# Antibody mutations against a Streptomycetaceae DUF4259 protein

A proline marks this site, sitting where a loop of the target runs into a helix. The target is a DUF4259 domain-containing protein from Streptomycetaceae (the sequence may be just one domain), and the binder is an antibody Fv. All structures and binding changes here are computational predictions, unchecked by measurement.

Target: MGTWGTGPFDSDLAADFVDGLEGLTHQQVIDVLGRAFQRVTDSGEGVDGGDGAEAIAAGALVASTLPDSPIVIDPDDGPRKPLPTLPASLRASARLALHRVLQGGSEMATGWVDSADADQWRQEVRQILQPLETPTDH

Starting Fv: VH: QVQLVQSGAELKKPGASVKLSCKASGYTFTSYYISWVKQATGQGLEWIGEIAIYDGQPYYNEKFKGRATLTADKSTSTAYMELRSLRSEDSAVYFCAREAGGDALAIWGTGTTVTVSS VL: DIQMTQSPSSLSASVGDRVTITCKASDHIYNVLAWYQQKPGQAPRLLISGASTLATGVPSRFSGSGTGKDYTLTISSLQPEDFATYYCQQMLSVPLTFGGGTKVEIK

Modelled complex:
């Protein structure tokens, strides 16, 4: 499966995941995002690289819907229709899944040939995590 | 300081509707969700639903879906809950609360007492 | 829906006692749980978020612990002002369900 960068939408798997949201009802989108997070959280000792890639794409989508989020989805990478604000509980699910993807036993964490790409990938995942962990308070 | 100020007590007959208000101050209203919570006399807390103020998107406990409507007015920093087709079982104190980080209700309003009697 | 079973429903204890209140979730909630205190005629007050994080201004005699489905609120040395009802709430998935509450009476 093709991967062309370290970003949340820089693989065929991530692109296919986003394409799969087309035509879904709002509740179906919530369910798909939630299941992507649960596959990672429930994986036990190891996280499949495909499950990891989908969870990171899903996490970026959730983060982008949060008020004042610095996460901006390039229109070419995201769903054709903008997502409305999602239930707050998906923030918690995304946070748990992305922490797990960063941990040992994650194929996405260990699958990079170049250590610079691995470092860049970790930084990008942590950037997605940041708005999921703390609300903006003005 | 950060406050949620709720509207005053309501006395209603069965079959009527009530619309409760929750006015926020001291923070950026659009950056947070507001939850609504019911507490009947001598009873525990029951979550009704939440609203994302940013775009007005509500999420409901299925038990209240179809009778409860959550809305917000950004210009007045006020969240609303309307409850239709009132029954005696709807007699309760209704709280609004601001969600923090998706993992707690950190700021609570003072509550509005609704009494439904024939 | 995730059900929250809280126990005991009530207890009586003396000033200085260690009090333990438990909540059991019907499914894993990954520490996405809050604890609240409510005194008669008042709104609830947040004590603990994330199962173990003490909220600002809450005395250090309160602590939270647990993992998976089983969570505990502990008051290490009960004070007269701790007479209240305590609730847990899971915040992982809609509906954001509360436990049934625990009334703490001080003798």
């Amino acid at each position: 499966m093709g991967t062309w960068g370290t970003g949340p939408f820089d693989s065929d798997l991530a692109a296919d995941f986003v394409d799969g949201l087309e035509g879904l009802t709002h509740q179906q989108v919530i369910d798909v995002l939630g299941r992507a997070f649960q596959r990672v959280t429930d994986s036990g000792e190891g996280v499949d690289g495909g499950d990891g890639a989908e969870a990171i794409a899903a996490g970026a989508l959730v983060a982008s819907t949060l008020p004042d989020s610095p996460i901006v989805i390039d229109p070419d990478d995201g769903p054709r229709k903008p997502l409305p604000t999602l239930p707050a509980s998906l923030r918690a699910s995304a946070r748990l899944a992305l922490h797990r993807v960063l941990q040992g036993g994650s194929e996405m964490a260990t699958g990079w040939v170049d250590s610079a790409d691995a470092d860049q990938w970790r930084q990008e995942v942590r950037q997605i995590l940041q708005p999921l962990e703390t609300p903006t308070d003005h | 300081q950060v406050q949620l100020v709720q509207s005053g007590a309501e006395l209603k007959k069965p079959g009527a509707s009530v619309k409760l208000s929750c006015k926020a101050s001291g923070y950026t209203f659009t950056s947070y969700y507001i939850s609504w919570v019911k507490q009947a006399t001598g009873q525990g807390l029951e979550w009704i639903g939440e609203i994302a103020i940013y775009d007005g998107q509500p999420y409901y406990n299925e038990k209240f879906k179809g009778r409860a409507t959550l809305t917000a007015d950004k210009s007045t920093s006020t969240a609303y809950m309307e409850l239709r087709s009132l029954r005696s079982e709807d007699s309760a104190v209704y709280f609004c609360a601001r969600e923090a980080g998706g993992d707690a209700l950190a700021i609570w309003g003072t509550g509005t007492t609704v009494t439904v009697s024939s | 829906d995730i059900q929250m079973t809280q126990s005991p429903s009530s207890l009586s204890a003396s000033v200085g006692d260690r009090v333990t209140i438990t909540c059991k979730a019907s499914d894993h909630i990954y520490n996405v749980l809050a604890w609240y205190q409510q005194k008669p005629g008042q709104a609830p007050r947040l004590l603990i978020s994330g199962a173990s994080t003490l909220a600002t201004g809450v005395p250090s005699r309160f602590s939270g612990s647990g993992t998976g489905k089983d969570y505990t609120l502990t008051i290490s040395s009960l004070q007269p002002e701790d007479f209240a009802t305590y609730y847990c709430q899971q915040m992982l998935s809609v509906p954001l369900t509360f436990g049934g509450g625990t009334k703490v009476e001080i003798k």

Numbering is sequential along each chain, and antibody residues are marked heavy or light. Each step is compared with the parent, the best design up to that point.

## The proline loop and nearby helices

The proline is target P87, in the stretch from T85 to A88. Heavy Y33, E50, A52, D55 and Y59 gather around this stretch, while the light chain meets the helix that follows.

Step 1, heavy Y59D, is predicted to bind far worse. In the parent, this CDR-H2 tyrosine packs against target H26, I30, L86 and P87 and hydrogen-bonds to H26 and the T85 backbone. The variant has no reliable pose, probably because a short, charged aspartate cannot cover that largely nonpolar patch.

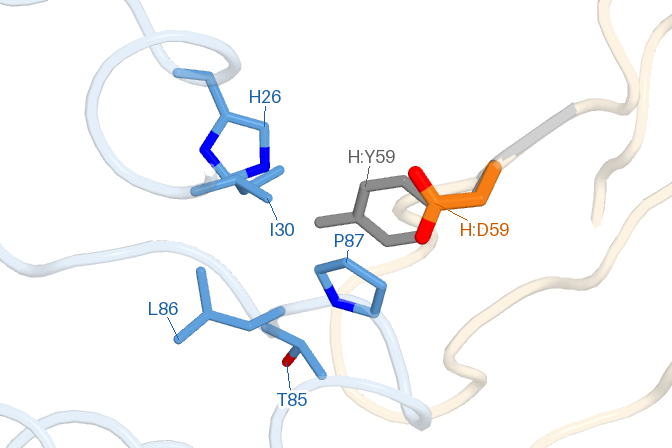
Heavy Y59D overlaid on the parent's pose near target H26, I30 and P87, with the old side chain gray, the new one orange and target residues blue. The close-ups each come from a single predicted structure, whose polar contacts are dashed; the text counts only contacts that most of the models share.

Step 2 combines heavy S31P + light Y30E and ranks far worse, with no dependable placement on the target. Heavy S31 only grazes the target in the parent, whereas light Y30 lies against target T41 and L96 and hydrogen-bonds to D42. Glutamate could repel that aspartate, and proline could distort CDR-H1, but the effects cannot be separated.

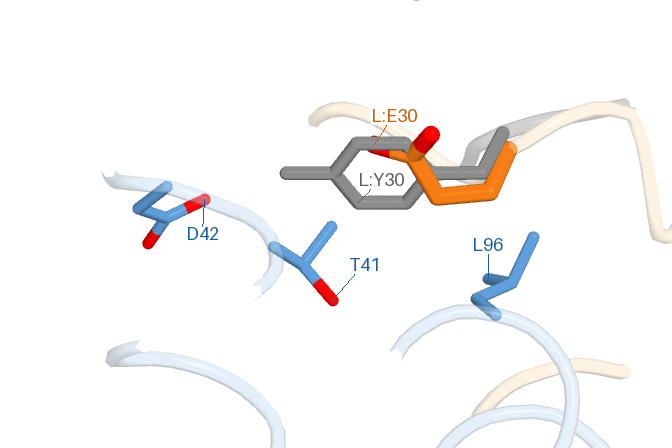
Light Y30E overlaid on the parent's pose beside target T41, D42 and L96.

With heavy G101I in step 3, the modelled interface deteriorates sharply and the pose becomes uncertain. This CDR-H3 glycine hydrogen-bonds to target R95 through its backbone. A branched side chain may crowd the target or disfavor the loop shape that bond needs.

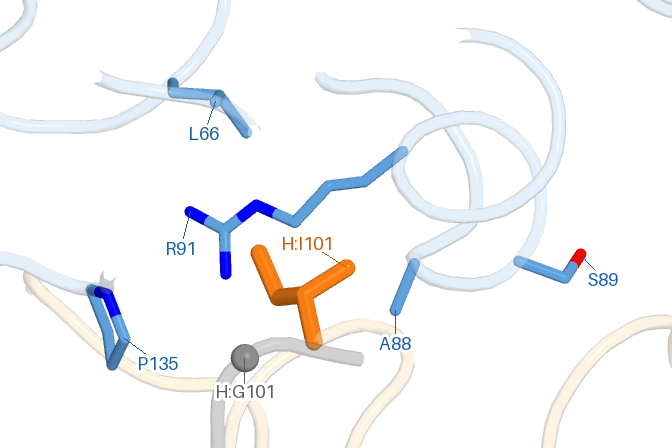
Heavy G101I overlaid on the parent's pose near target A88, R91 and P135.

## CDR-L3, CDR-H3 and CDR-H2

Step 4, light L92I, is expected to give a stronger binder. The CDR-L3 leucine brushes target S89, S93 and L96, and isoleucine keeps those light contacts while also reaching A92. Branching closer to the backbone may fit this helix face better. The variant becomes the parent.

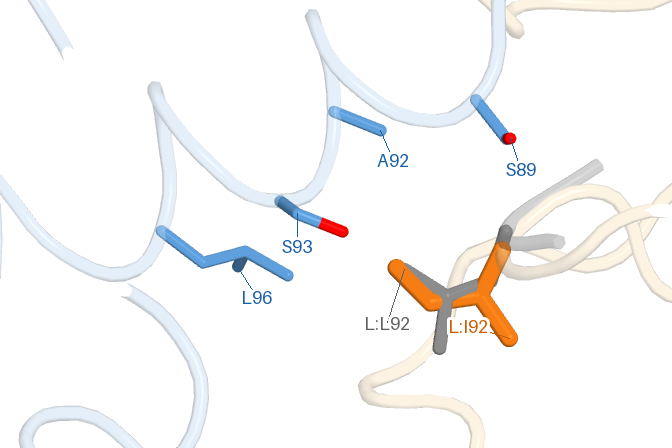
Light L92I against target S89, A92, S93 and L96.

Heavy D103Y, in step 5, is predicted to weaken binding. The CDR-H3 aspartate only skims target T136 and H138. Tyrosine packs against target R95 and hydrogen-bonds to it, and heavy A100 gains contact with target D137. These gains do not explain the loss, and the mutation is dropped.

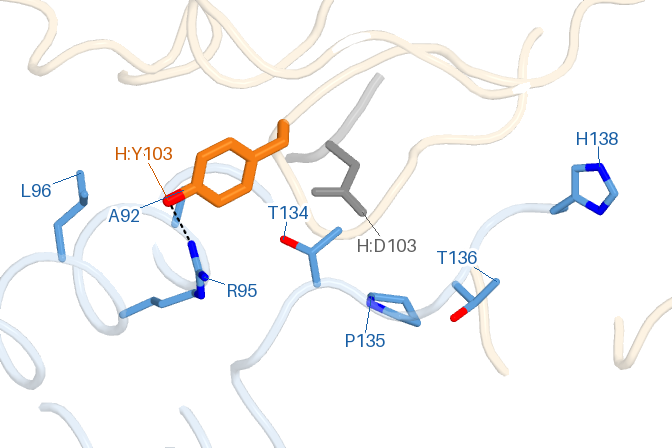
Heavy D103Y near target R95, T136 and H138.

In step 6, heavy E50K + Y59A is expected to be a much weaker binder, and no convincing pose emerges. Heavy E50 hydrogen-bonds to the target A88 backbone in the parent, and lysine would turn that acceptor into a donor. Alanine meanwhile removes the ring lying over target P87. Either change could be responsible.

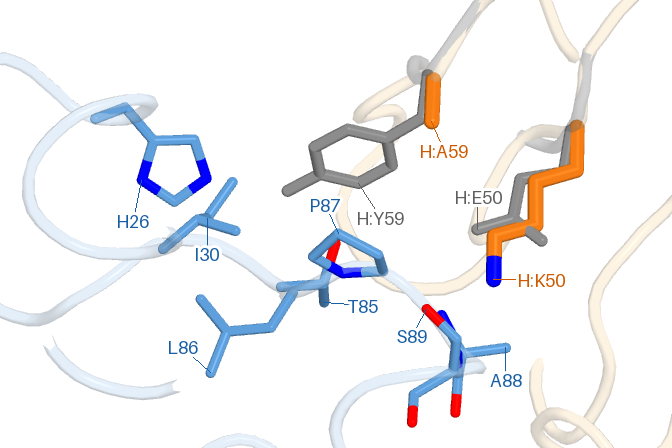
Heavy E50K + Y59A overlaid on the parent's pose around target H26, P87 and A88.

Step 7 makes heavy G102N, which ranks far worse and leaves the pose unresolved. The glycine has only a glancing contact with target A88, so lost contacts explain little. CDR-H3 may need glycine's flexibility or small size here.

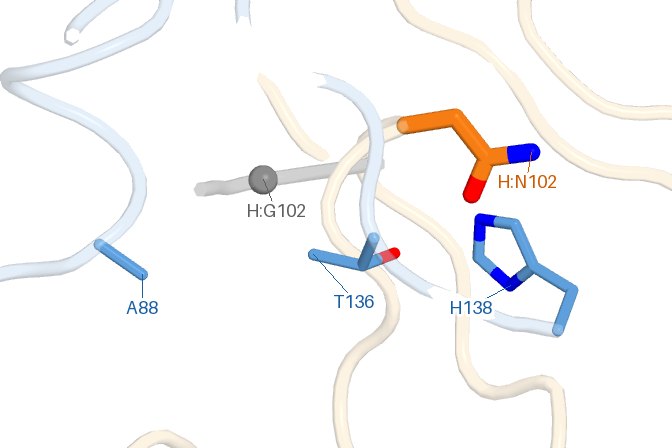
Heavy G102N overlaid on the parent's pose near target A88, T136 and H138.

Step 8, heavy D103H, ranks about level with the parent, which stays. Histidine trades the aspartate's faint contacts for packing on target R95 and P135, and heavy Y32 gains a hydrogen bond to target T136. The negative charge seems dispensable, but neither ring tried here benefits from reaching target R95.

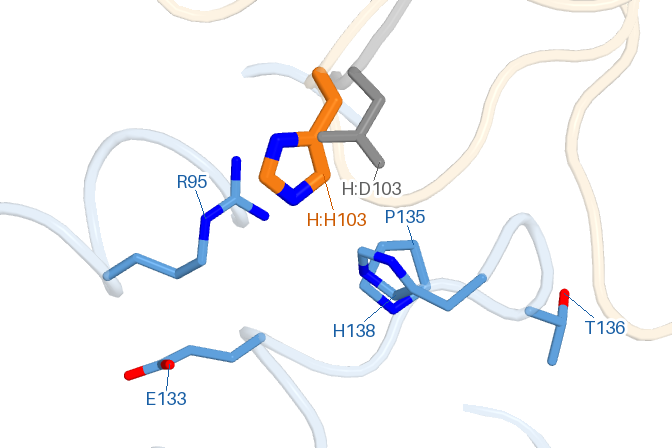
Heavy D103H near target R95, P135 and H138.

## Around the target's two loops

With heavy T30K + light V94A in step 9, the modelled interface improves. Heavy position 30, in CDR-H1, just grazes target P67 before and after. In CDR-L3, light V94 brushes target P87 and S89, while alanine brushes only S89. Such marginal contacts neither explain the gain nor show which mutation supplies it. Both carry forward.

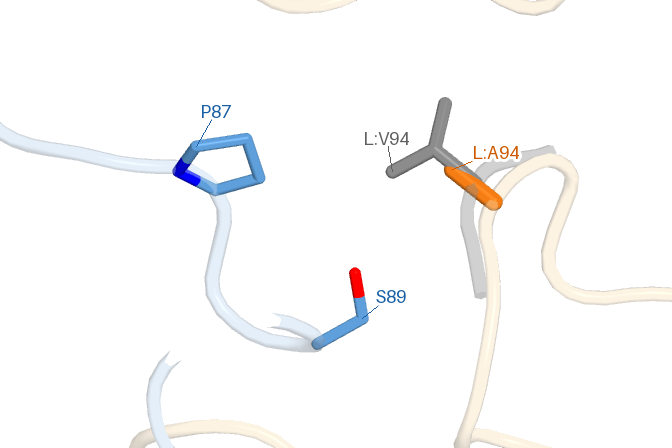
Light V94A beside target P87 and S89.

Step 10, heavy Y59S + light Y30R, is predicted to bind far worse, with no trustworthy pose. Serine keeps a hydroxyl but lacks the reach and surface that heavy Y59 offers target H26, I30, L86 and P87. Arginine might pair with target D42, but it replaces the ring resting on T41 and L96. Neither mutation can be blamed alone.

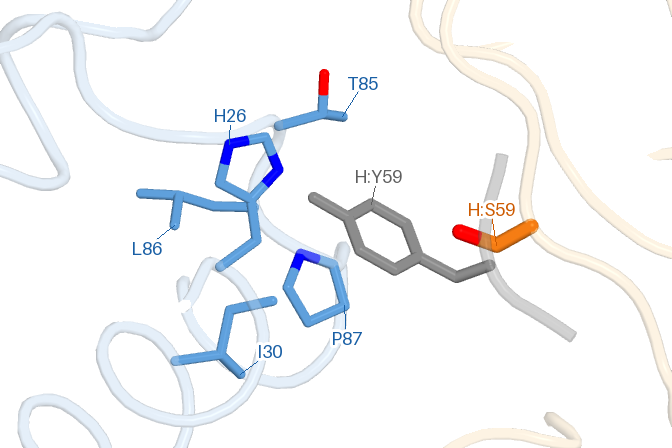
Heavy Y59S near target H26, I30, L86 and P87.

Heavy Y59K, on its own in step 11, also ranks far worse and finds no settled pose. Lysine has length, but its flexible, charged chain is a poor substitute for a flat ring over target L86 and P87. With both charges faring badly, the likely requirement is tyrosine's combination of packing and hydrogen bonding.

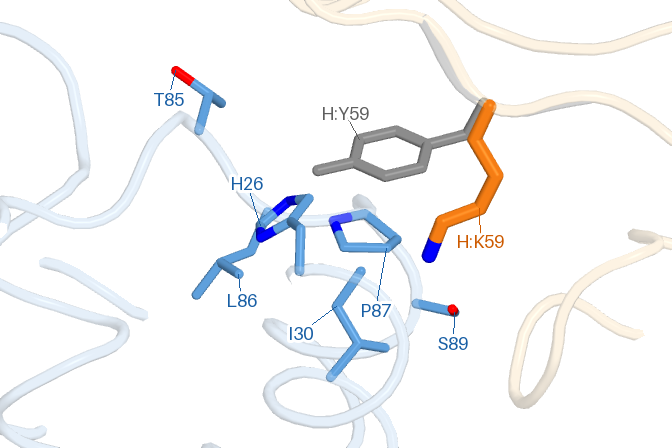
Heavy Y59K overlaid on the parent's pose near target H26, I30 and P87.

Step 12, light I92S, is predicted to weaken binding greatly. Serine still brushes target S89 and S93 but loses isoleucine's contact with A92 and L96. The drop is large for such faint contacts, though the order of isoleucine, then leucine, then serine suggests that this spot prefers well-shaped nonpolar bulk.

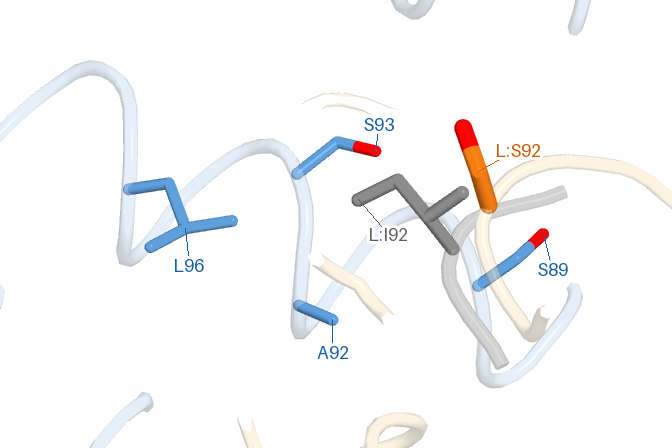
Light I92S facing target S89, A92, S93 and L96.

Step 13 introduces heavy Y54K and is predicted to strengthen binding. The CDR-H2 tyrosine simply packs on target P67. Lysine keeps that contact, adds packing on target T85 and hydrogen-bonds to the T65 backbone, plausibly because its long chain can lie along the surface and deliver an amine to a carbonyl.

Elsewhere, heavy S31 gains a hydrogen bond to target D68 and light S49 gains one to target H138, while heavy E99 loses its packing on target A88. The benefit may therefore be partly indirect. This variant is the new parent.

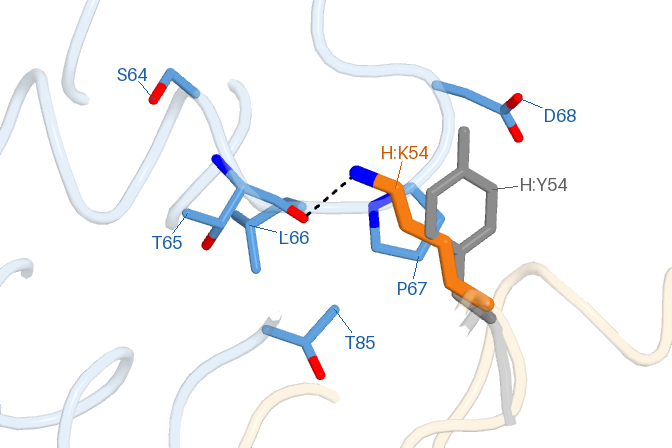
Heavy Y54K among target T65, P67, D68 and T85.

## The target's tail and CDR-L1

Heavy A106S, in step 14, leaves predicted binding essentially unchanged. Both side chains at this CDR-H3 position only skim target H138. The heavy A100 backbone gains a hydrogen bond to target R91 while light S49 loses its bond to target H138, possibly an even trade. The parent is kept.

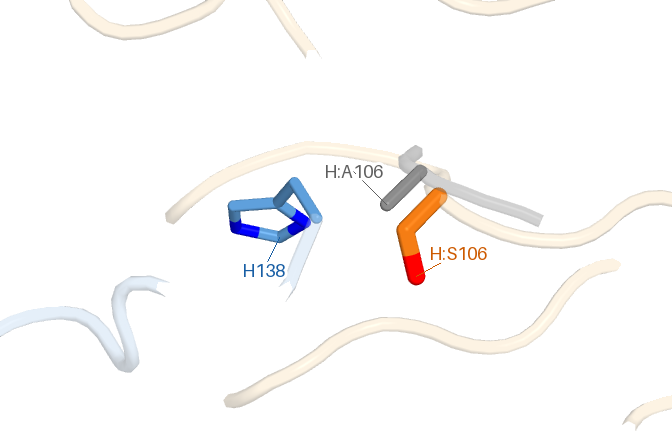
Heavy A106S next to target H138.

Step 15, light I29V, ranks about the same and is not adopted. Neither side chain makes lasting contact with the target, and the slight trim to CDR-L1 appears to be tolerated.

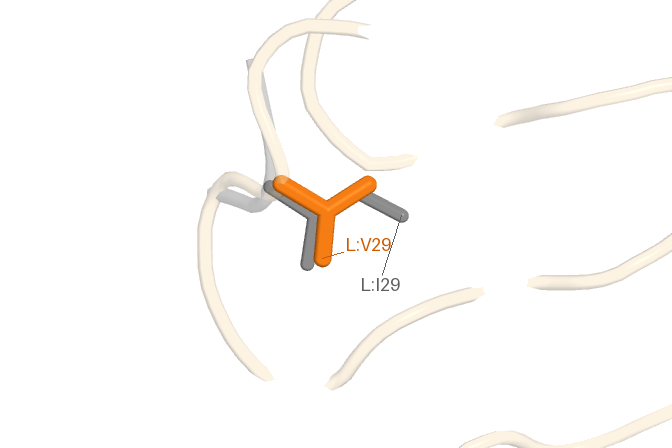
Light I29V, with no target residue close enough to be drawn.

In step 16, heavy R98H is expected to be a weaker binder. The arginine at the base of CDR-H3 forms a salt bridge with target D137, whereas the shorter, mostly neutral histidine holds no steady contact. Heavy S31 and light S49 also lose their hydrogen bonds, and heavy K54 leaves target T85. New packing by heavy S31 on target P67, and by heavy Y33 and Q57 on target T85, apparently fails to compensate, so the arginine stays.

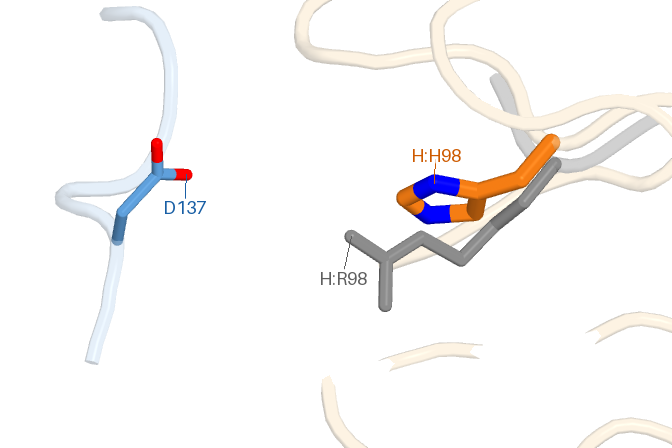
Heavy R98H beside target D137.

## The resulting complex

The best design is the one from step 13, carrying heavy T30K + Y54K and light L92I + V94A. It ranks far better than the start, and its interface is predicted with confidence.

Final Fv: VH: QVQLVQSGAELKKPGASVKLSCKASGYTFKSYYISWVKQATGQGLEWIGEIAIKDGQPYYNEKFKGRATLTADKSTSTAYMELRSLRSEDSAVYFCAREAGGDALAIWGTGTTVTVSS VL: DIQMTQSPSSLSASVGDRVTITCKASDHIYNVLAWYQQKPGQAPRLLISGASTLATGVPSRFSGSGTGKDYTLTISSLQPEDFATYYCQQMISAPLTFGGGTKVEIK

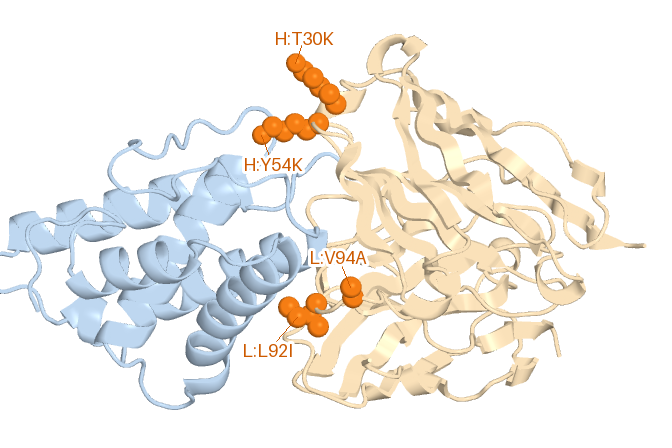
The whole final complex, with the target pale blue, the binder pale orange and side chains that differ from the start as orange spheres.

## What this target wants

The predictions favor tyrosine at heavy 59, covering target H26, I30, L86 and P87. Around it, heavy Y33, E50 and D55 hydrogen-bond to the backbone of the target's proline loop, though none is tested alone. Light Y30, against target D42 and L96, is likewise changed only in pairs, both of which rank far worse.

The models also prefer lysine at heavy 54 to reach the target T65 backbone, isoleucine at light 92 against target A92, and arginine at heavy 98 to pair with target D137. Heavy K30 and light A94 are supported only together.

They argue against charged replacements for heavy Y59, serine at light 92, and adding side chains at heavy G101 or G102. Extra contacts alone are no reason to keep a mutation: rings at heavy 103 reach target R95 without improving predicted binding.